# Mutational analysis of a minibinder against a *Perkinsus* Pumilio protein

The target is a putative Pumilio protein from *Perkinsus*, possibly a single domain of it.

Target sequence: MITKMRTSIVRSCAELSTNSFGNYVIQHVIVYGTQADRKAIYSYVMEDITAASCHKFSTNVVDKCLQHLTMVELAHVISVVLGDSGAEAASIAAWGGSAGEAVALSVMLRDRYGCAIVSRLLELAPSEMIERSRLVWKLKEQLPALRKSSFAKHLVAAVESIHAGSLPPVPGQFSRQSSAH

Starting binder, the first parent sequence: MNLKGMTKKERAKAILREELEAEAKELMKTFDPILAEAFKKGDIDEKQAKQARNALAKLLAKIAKKHLSAID

Folding the sequences together gives this model.
Amino acid sequence: MITKMRTSIVRSCAELSTNSFGNYVIQHVIVYGTQADRKAIYSYVMEDITAASCHKFSTNVVDKCLQHLTMVELAHVISVVLGDSGAEAASIAAWGGSAGEAVALSVMLRDRYGCAIVSRLLELAPSEMIERSRLVWKLKEQLPALRKSSFAKHLVAAVESIHAGSLPPVPGQFSRQSSAH
Amino acid sequence: MNLKGMTKKERAKAILREELEAEAKELMKTFDPILAEAFKKGDIDEKQAKQARNALAKLLAKIAKKHLSAID
């Protein structure tokens, strides 16, 4: 069994993930490692999802990590990206800004690697997942800006192909017809 | 592996070295599919795949050295 080597590799997760060759070593651990190894890498990713996603090499680690998540974990990642977590929002707000208000999503959408991770979240999340519907509605709000981006074409196409009437209702998002002005 | 004339520590190091070499060999073997996927996607070329394999070998050698020196 690969125990002593893999344990040492996981301890260097952050350094390796941002390295041009080390990121493939971490991807190997995601695929062939234990559940404990995957949880450690997930914790690294979630410590700062924006930093991990918006990097040339660690974006590959994020992508591989997302492919191995449970649906509960995937829903949580989307919630963090949206800034829906109360604890995350309070921590970001302590920096003295409206940073907790979808700060991660805003940064990711302006970065080619981050944008690709947002697209990946839509691809992996099942259509009935409420967090996915919330993400789609936020992305529709950003479409005018996203259409101007040279690297967001695939994301724009994906979002435009999703009919608003096919999305589950989200609390407080709408409906203008039922809430009557 | 020659254990003749070894002290207790030397014997333990030789055994651990053999275990670490087996682990490293298995890691190197299972790394190839990861690199093959990256190559197929166009993320790396053949030279970069070779460099990644060499980088893993160096990393594993460094980890092995650290474990062996801990037996002192």
């Amino acid at each position: 069994m690969i125990t002593k080597m893999r344990t040492s590799i996981v301890r260097s997760c952050a350094e390796l993930s941002t390295n041009s060759f080390g990121n493939y070593v971490i991807q190997h651990v995601i695929v062939y490692g234990t559940q404990a190894d995957r949880k450690a890498i997930y914790s690294y990713v979630m410590e700062d999802i924006t930093a991990a996603s918006c990097h040339k090499f660690s974006t590959n680690v994020v992508d591989k990590c997302l492919q191995h998540l449970t649906m509960v974990e995937l829903a949580h990642v989307i919630s963090v990206v949206l800034g829906d977590s109360g604890a995350e929002a309070a921590s970001i707000a302590a920096w003295g800004g409206s940073a907790g208000e979808a700060v991660a999503l805003s940064v990711m959408l302006r970065d080619r690697y981050g944008c690709a991770i947002v697209s990946r979240l839509l691809e992996l999340a099942p259509s009935e997942m409420i967090e996915r519907s919330r993400l789609v509605w936020k992305l529709k709000e950003q479409l005018p800006a996203l259409r101007k981006s040279s690297f967001a074409k695939h994301l724009v196409a994906a979002v435009e192909s999703i009919h608003a009437g096919s999305l589950p209702p989200v609390p407080g998002q709408f409906s203008r017809q039922s809430s009557a002005h | 592996m020659n254990l003749k004339g070894m002290t207790k520590k030397e014997r333990a190091k030789a055994i651990l070295r053999e275990e670490l070499e087996a682990e490293a060999k298995e890691l190197m073997k299972t790394f190839d599919p990861i690199l093959a996927e990256a190559f197929k996607k166009g993320d790396i070329d053949e030279k970069q795949a070779k460099q990644a394999r060499n980088a893993l070998a160096k990393l594993l050698a460094k980890i092995a050295k650290k474990h062996l020196s801990a037996i002192d």

All structures and binding effects described here are predicted by computation, and none has been measured.

## 1. Leu56Phe/Leu60Val

In the binder's second helix, Leu56 contacts target Val25 and Leu60 contacts target Met5. The variant is predicted to bind much more weakly than the parent sequence. Both replacements keep those partners, so the contacts alone do not explain the loss.

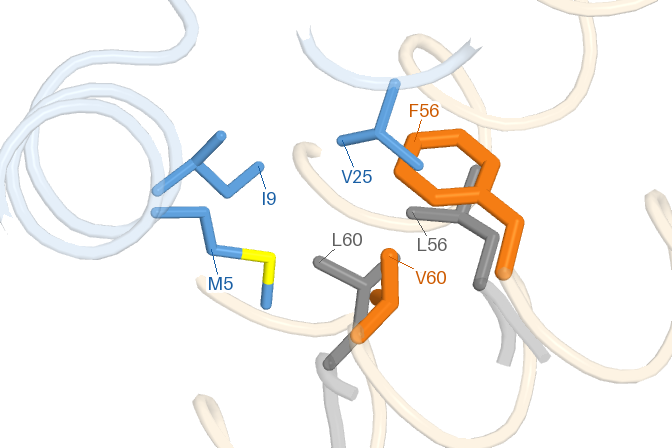
Leu56Phe/Leu60Val, with old side chains in gray, new ones in orange, and target Met5, Ile9 and Val25 in blue. Throughout, dashed lines are the polar contacts of just the one model drawn; a bond that most other predictions lack is treated as absent in the text.

## 2. Glu23Asp/Ala55Ser

Glu23, in the first helix, hydrogen-bonds to the backbone of target Met5, while Ala55, in the second, meets target Phe21. Predicted binding is much weaker. Asp23 touches target Ile2 and Met5 without the hydrogen bond, perhaps for lack of reach. Ser55 still meets Phe21, but binder Gln51 and Ala52 lose that contact as Leu59 gains it.

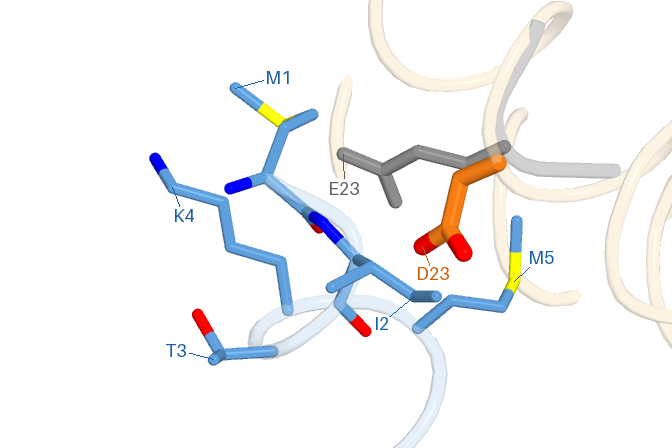
Glu23Asp beside target Met1 through Met5.

## 3. Phe31Trp/Leu60Phe

First-helix Phe31 lies against target Tyr24, Val25 and His28, and Leu60 against target Met5. With both enlarged, the binder is predicted to bind far more weakly. It cannot be placed reliably on the target, so crowding is only a possible explanation.

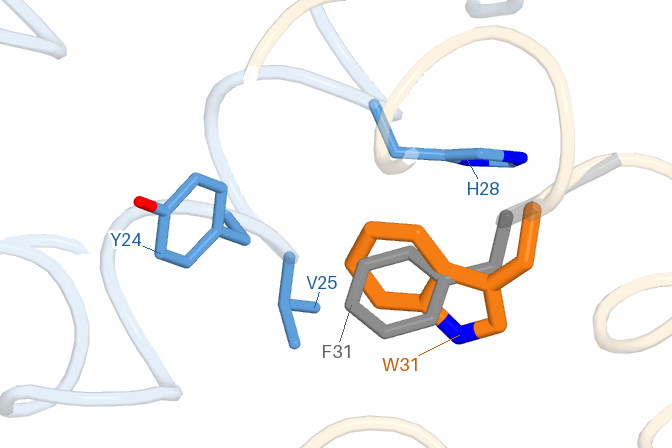
Phe31Trp with target Tyr24, Val25 and His28.

## 4. Leu20Lys/Leu27Ala

Both first-helix leucines contact target Met5, and Leu20 also reaches target Lys4. The prediction is for much weaker binding. No dependable bound structure emerges, but a charge and a shortened side chain may deprive Met5 of hydrophobic cover.

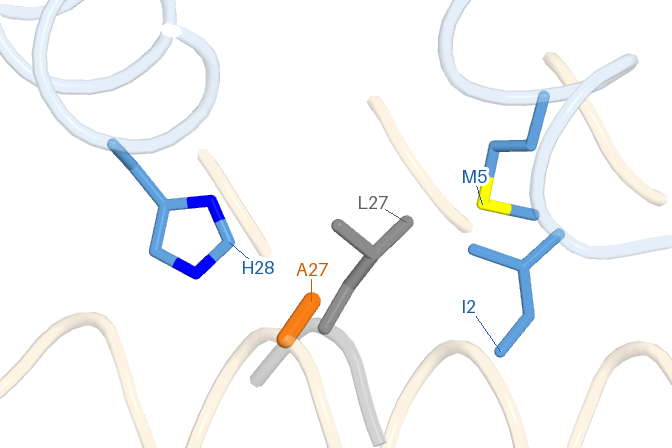
Leu27Ala near target Ile2, Met5 and His28.

## 5. Leu27Val/Gln48Arg

Leu27 rests on target Met5, whereas second-helix Gln48 only grazes target Phe21. This variant is predicted to bind more weakly. Val27 contacts target His28 instead of Met5, and Arg48 settles against Phe21, a gain that may not offset the loss at Met5.

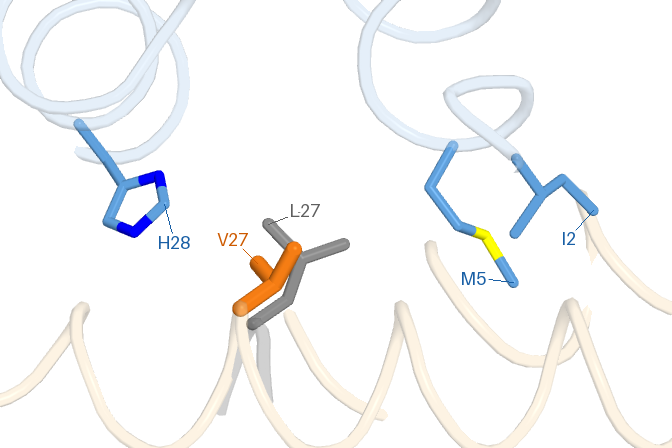
Leu27Val near target Ile2, Met5 and His28.

## 6. Glu23Leu/His67Gln

Glu23 bonds to the target backbone, while second-helix His67 touches target Lys4 and hydrogen-bonds to target Ser8. Replacing both is predicted to weaken binding greatly. The resulting interface is uncertain, although a leucine side chain cannot supply the glutamate's hydrogen bond.

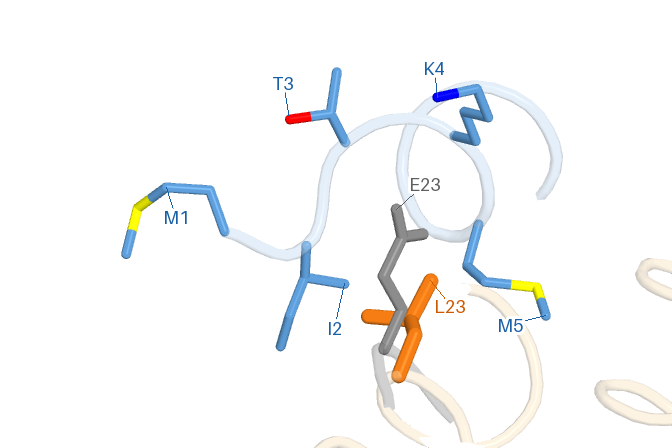
Glu23Leu, superimposed on the parent pose, beside target Met1 through Met5.

## 7. Leu60Arg/Ile63Met

Leu60 and Ile63, a helical turn apart, share target Met5, and Ile63 also touches target Ser8. The variant is predicted to bind much more weakly. Its position is unresolved, but arginine's charge is plausibly costly beside the nonpolar Met5.

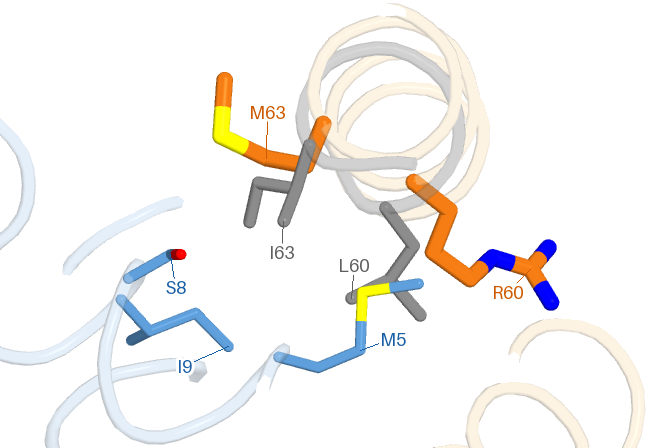
Leu60Arg/Ile63Met, superimposed on the parent pose, with target Met5, Ser8 and Ile9.

## 8. Ile44Ala/Leu60Asn

Ile44, in the loop between the helices, contacts target Tyr24, and Leu60 contacts target Met5. Far weaker binding is predicted, with no trustworthy arrangement of the complex. Each mutation removes hydrophobic surface, and either could be responsible.

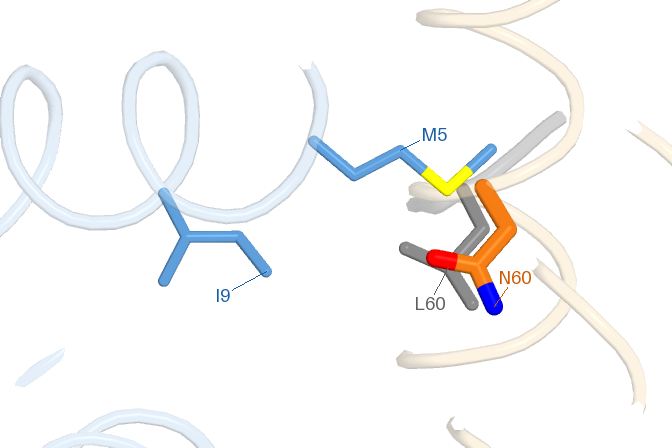
Leu60Asn with target Met5 and Ile9.

## 9. Thr30Ser/Ser69Glu

First-helix Thr30 hydrogen-bonds to target His28 and lies against it and target Tyr32; second-helix Ser69 has no persistent target contact. The pair is predicted to bind much more weakly. Ser30 keeps the His28 interactions and adds a backbone hydrogen bond, but loses Tyr32, while Glu69 finds no stable partner. The missing methyl group may matter, though the added charge cannot be excluded.

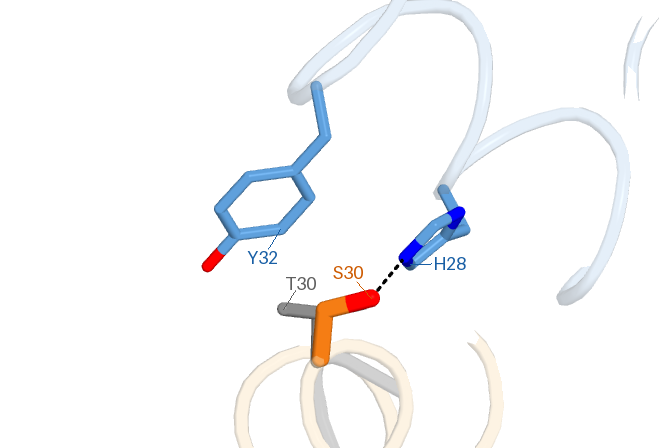
Thr30Ser with target His28 and Tyr32.

## 10. Glu23Trp/Ala55Gly

These mutations replace the glutamate bonded to the backbone of target Met5 and the alanine facing target Phe21. Predicted binding weakens sharply. The new contacts cannot be assigned with confidence, but tryptophan removes a hydrogen-bond acceptor and glycine may destabilize the helix.

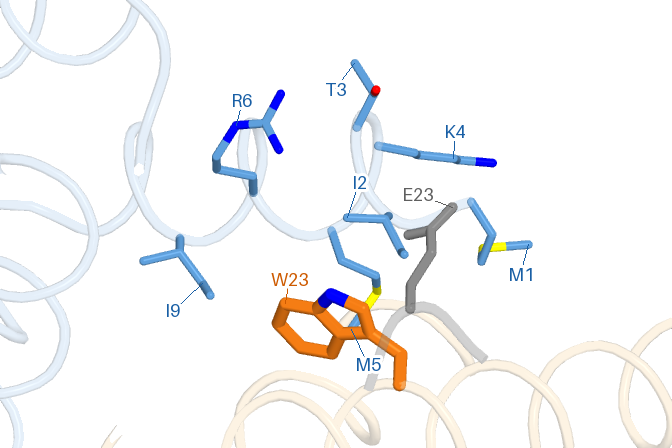
Glu23Trp beside target Met1 through Arg6 and Ile9.

## 11. Glu23Trp/Ala55Trp

The same two residues, partners of target Met5 and Phe21, now both become tryptophan. The variant is predicted to bind far more weakly. Trp55 spreads over target Leu16, Asn19, Phe21, Gly22 and Val25. Trp23 touches target Ile2 and Met5 without a hydrogen bond, while binder Leu16 and Leu20 lose target Lys4, and Leu27 loses Met5. Disruption around position 23 probably outweighs any gain at 55.

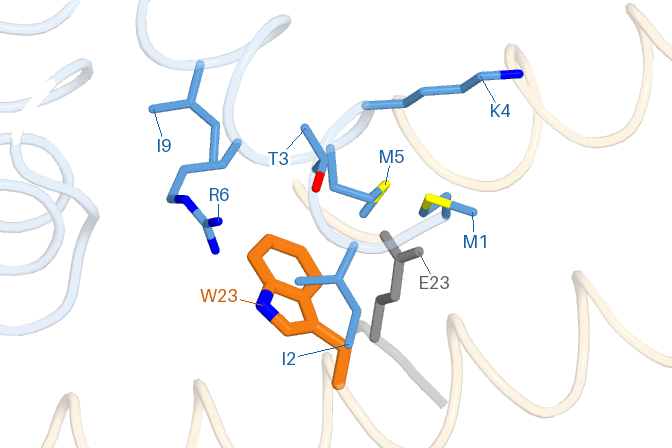
Glu23Trp with target Met1 through Arg6 and Ile9.

## 12. Ile34His/Gln51Glu

First-helix Ile34 sits among target Tyr24, Gln27, His28, Val31 and Tyr32, and second-helix Gln51 touches target Phe21. Much weaker binding is predicted. Glu51 keeps its partner, but His34 retains only His28, and the salt bridge from binder Glu37 to target Lys64 disappears. Histidine may be too polar for this largely aromatic and aliphatic patch.

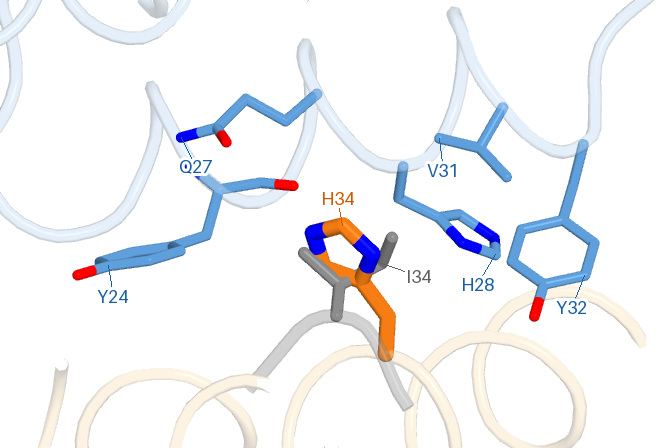
Ile34His among target Tyr24, Gln27, His28, Val31 and Tyr32.

## 13. Glu26Lys/Ala38Val

Within the first helix, Glu26 has no lasting target contact and Ala38 abuts target Tyr24. The variant is predicted to bind much more weakly. Without a reliable complex, crowding by valine cannot be distinguished from an effect of the charge reversal.

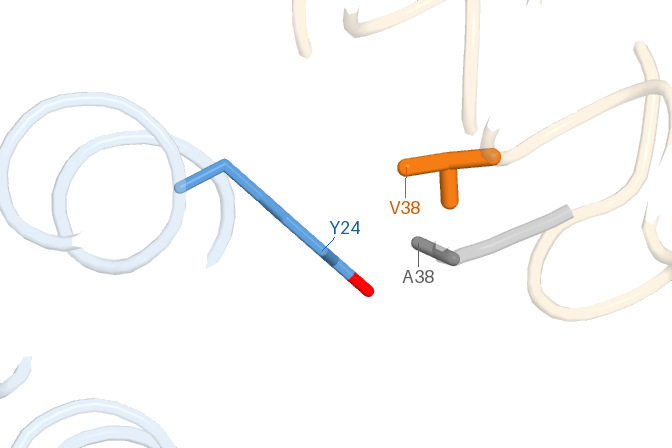
Ala38Val beside target Tyr24.

## 14. Leu20His/Ile34Phe

Leu20 contacts target Lys4 and Met5, and Ile34 occupies the patch around target His28. This variant is predicted to bind more tightly and becomes the parent sequence. His20 keeps Met5 and hydrogen-bonds to the backbone of target Thr3, while Phe34 preserves all of the isoleucine's partners. Binder Phe31 gains a backbone hydrogen bond to His28, although Leu27 and Leu35 lose target Met5 and Tyr24, respectively. Both the new hydrogen bonds and the larger nonpolar ring may contribute.

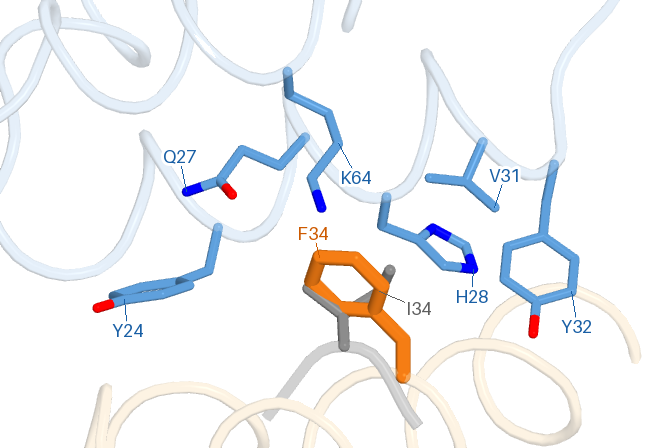
Ile34Phe among target Tyr24, Gln27, His28, Val31, Tyr32 and Lys64.

## 15. Phe34His/Ile71Val

In the new parent sequence, Phe34 covers the patch around target His28, and Ile71, near the end of the second helix, touches target Met1. Binding is predicted to be far weaker. His34 only brushes target Gln27 and His28, and Val71 loses Met1. As in variant 12, histidine covers the patch poorly, suggesting that hydrophobicity matters more here than a ring alone.

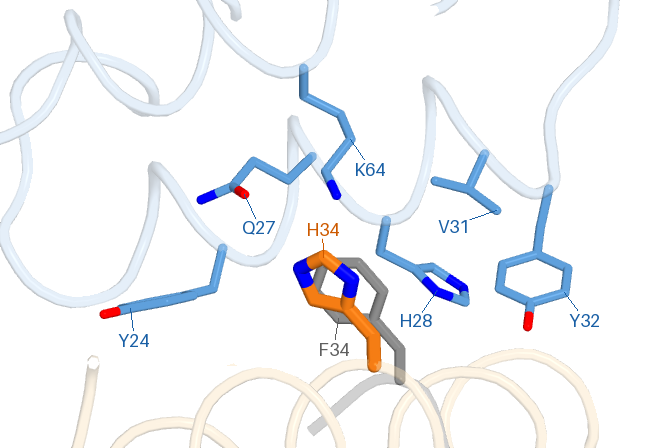
Phe34His among target Tyr24, Gln27, His28, Val31, Tyr32 and Lys64.

## 16. Ala52Leu/Ala55Phe

Both second-helix alanines contact target Phe21. The variant is predicted to bind more tightly than the parent sequence, and both mutations are retained. Leu52 spans target Phe21 and Tyr24, while Phe55 covers target Leu16, Asn19, Phe21, Gly22 and Val25. Binder Ile63 gains target Ile9, whereas Phe31 and Asp43 lose their interactions with Tyr24. The larger side chains probably fill space the alanines leave open. Trp55 reaches the same residues in variant 11, supporting the inference that Glu23Trp causes the loss there.

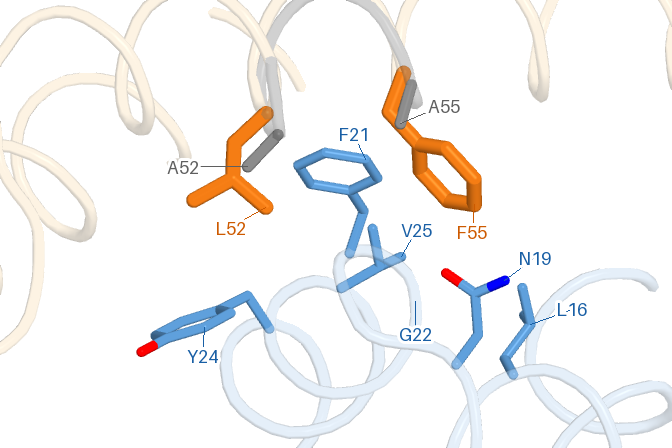
Ala52Leu/Ala55Phe with target Leu16, Asn19, Phe21, Gly22, Tyr24 and Val25.

## What the target favors

The best design, Leu20His/Ile34Phe/Ala52Leu/Ala55Phe, is predicted to bind more tightly than the starting binder, with a confidently modelled interface.

Final sequence: MNLKGMTKKERAKAILREEHEAEAKELMKTFDPFLAEAFKKGDIDEKQAKQLRNFLAKLLAKIAKKHLSAID

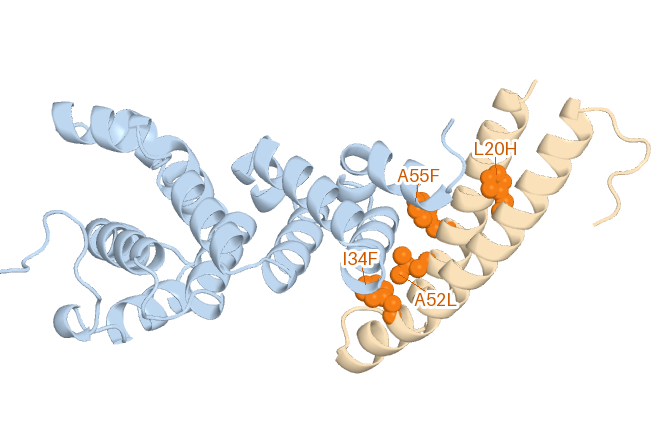
The final complex, with the target in pale blue, the binder in pale orange and the mutated side chains as orange spheres.

The predictions favor broad hydrophobic coverage of the target from Leu16 to Tyr32. Binder Phe34 and Phe31 lie against target His28, Thr30 hydrogen-bonds to it, and Leu52 and Phe55 cover target Phe21. At the target's N-terminus, they favor polar side chains that reach the backbone, as binder His20 and Glu23 do, alongside aliphatic Leu60 and Ile63 against target Met5.

The predictions disfavor histidine at binder position 34, replacement of Glu23 or Leu60, and shortening of Leu27 or Thr30. Added bulk is not favored everywhere, since variants enlarged at positions 31, 38 or 56 fare poorly. Because every variant carries two mutations, these preferences at individual positions remain inferences.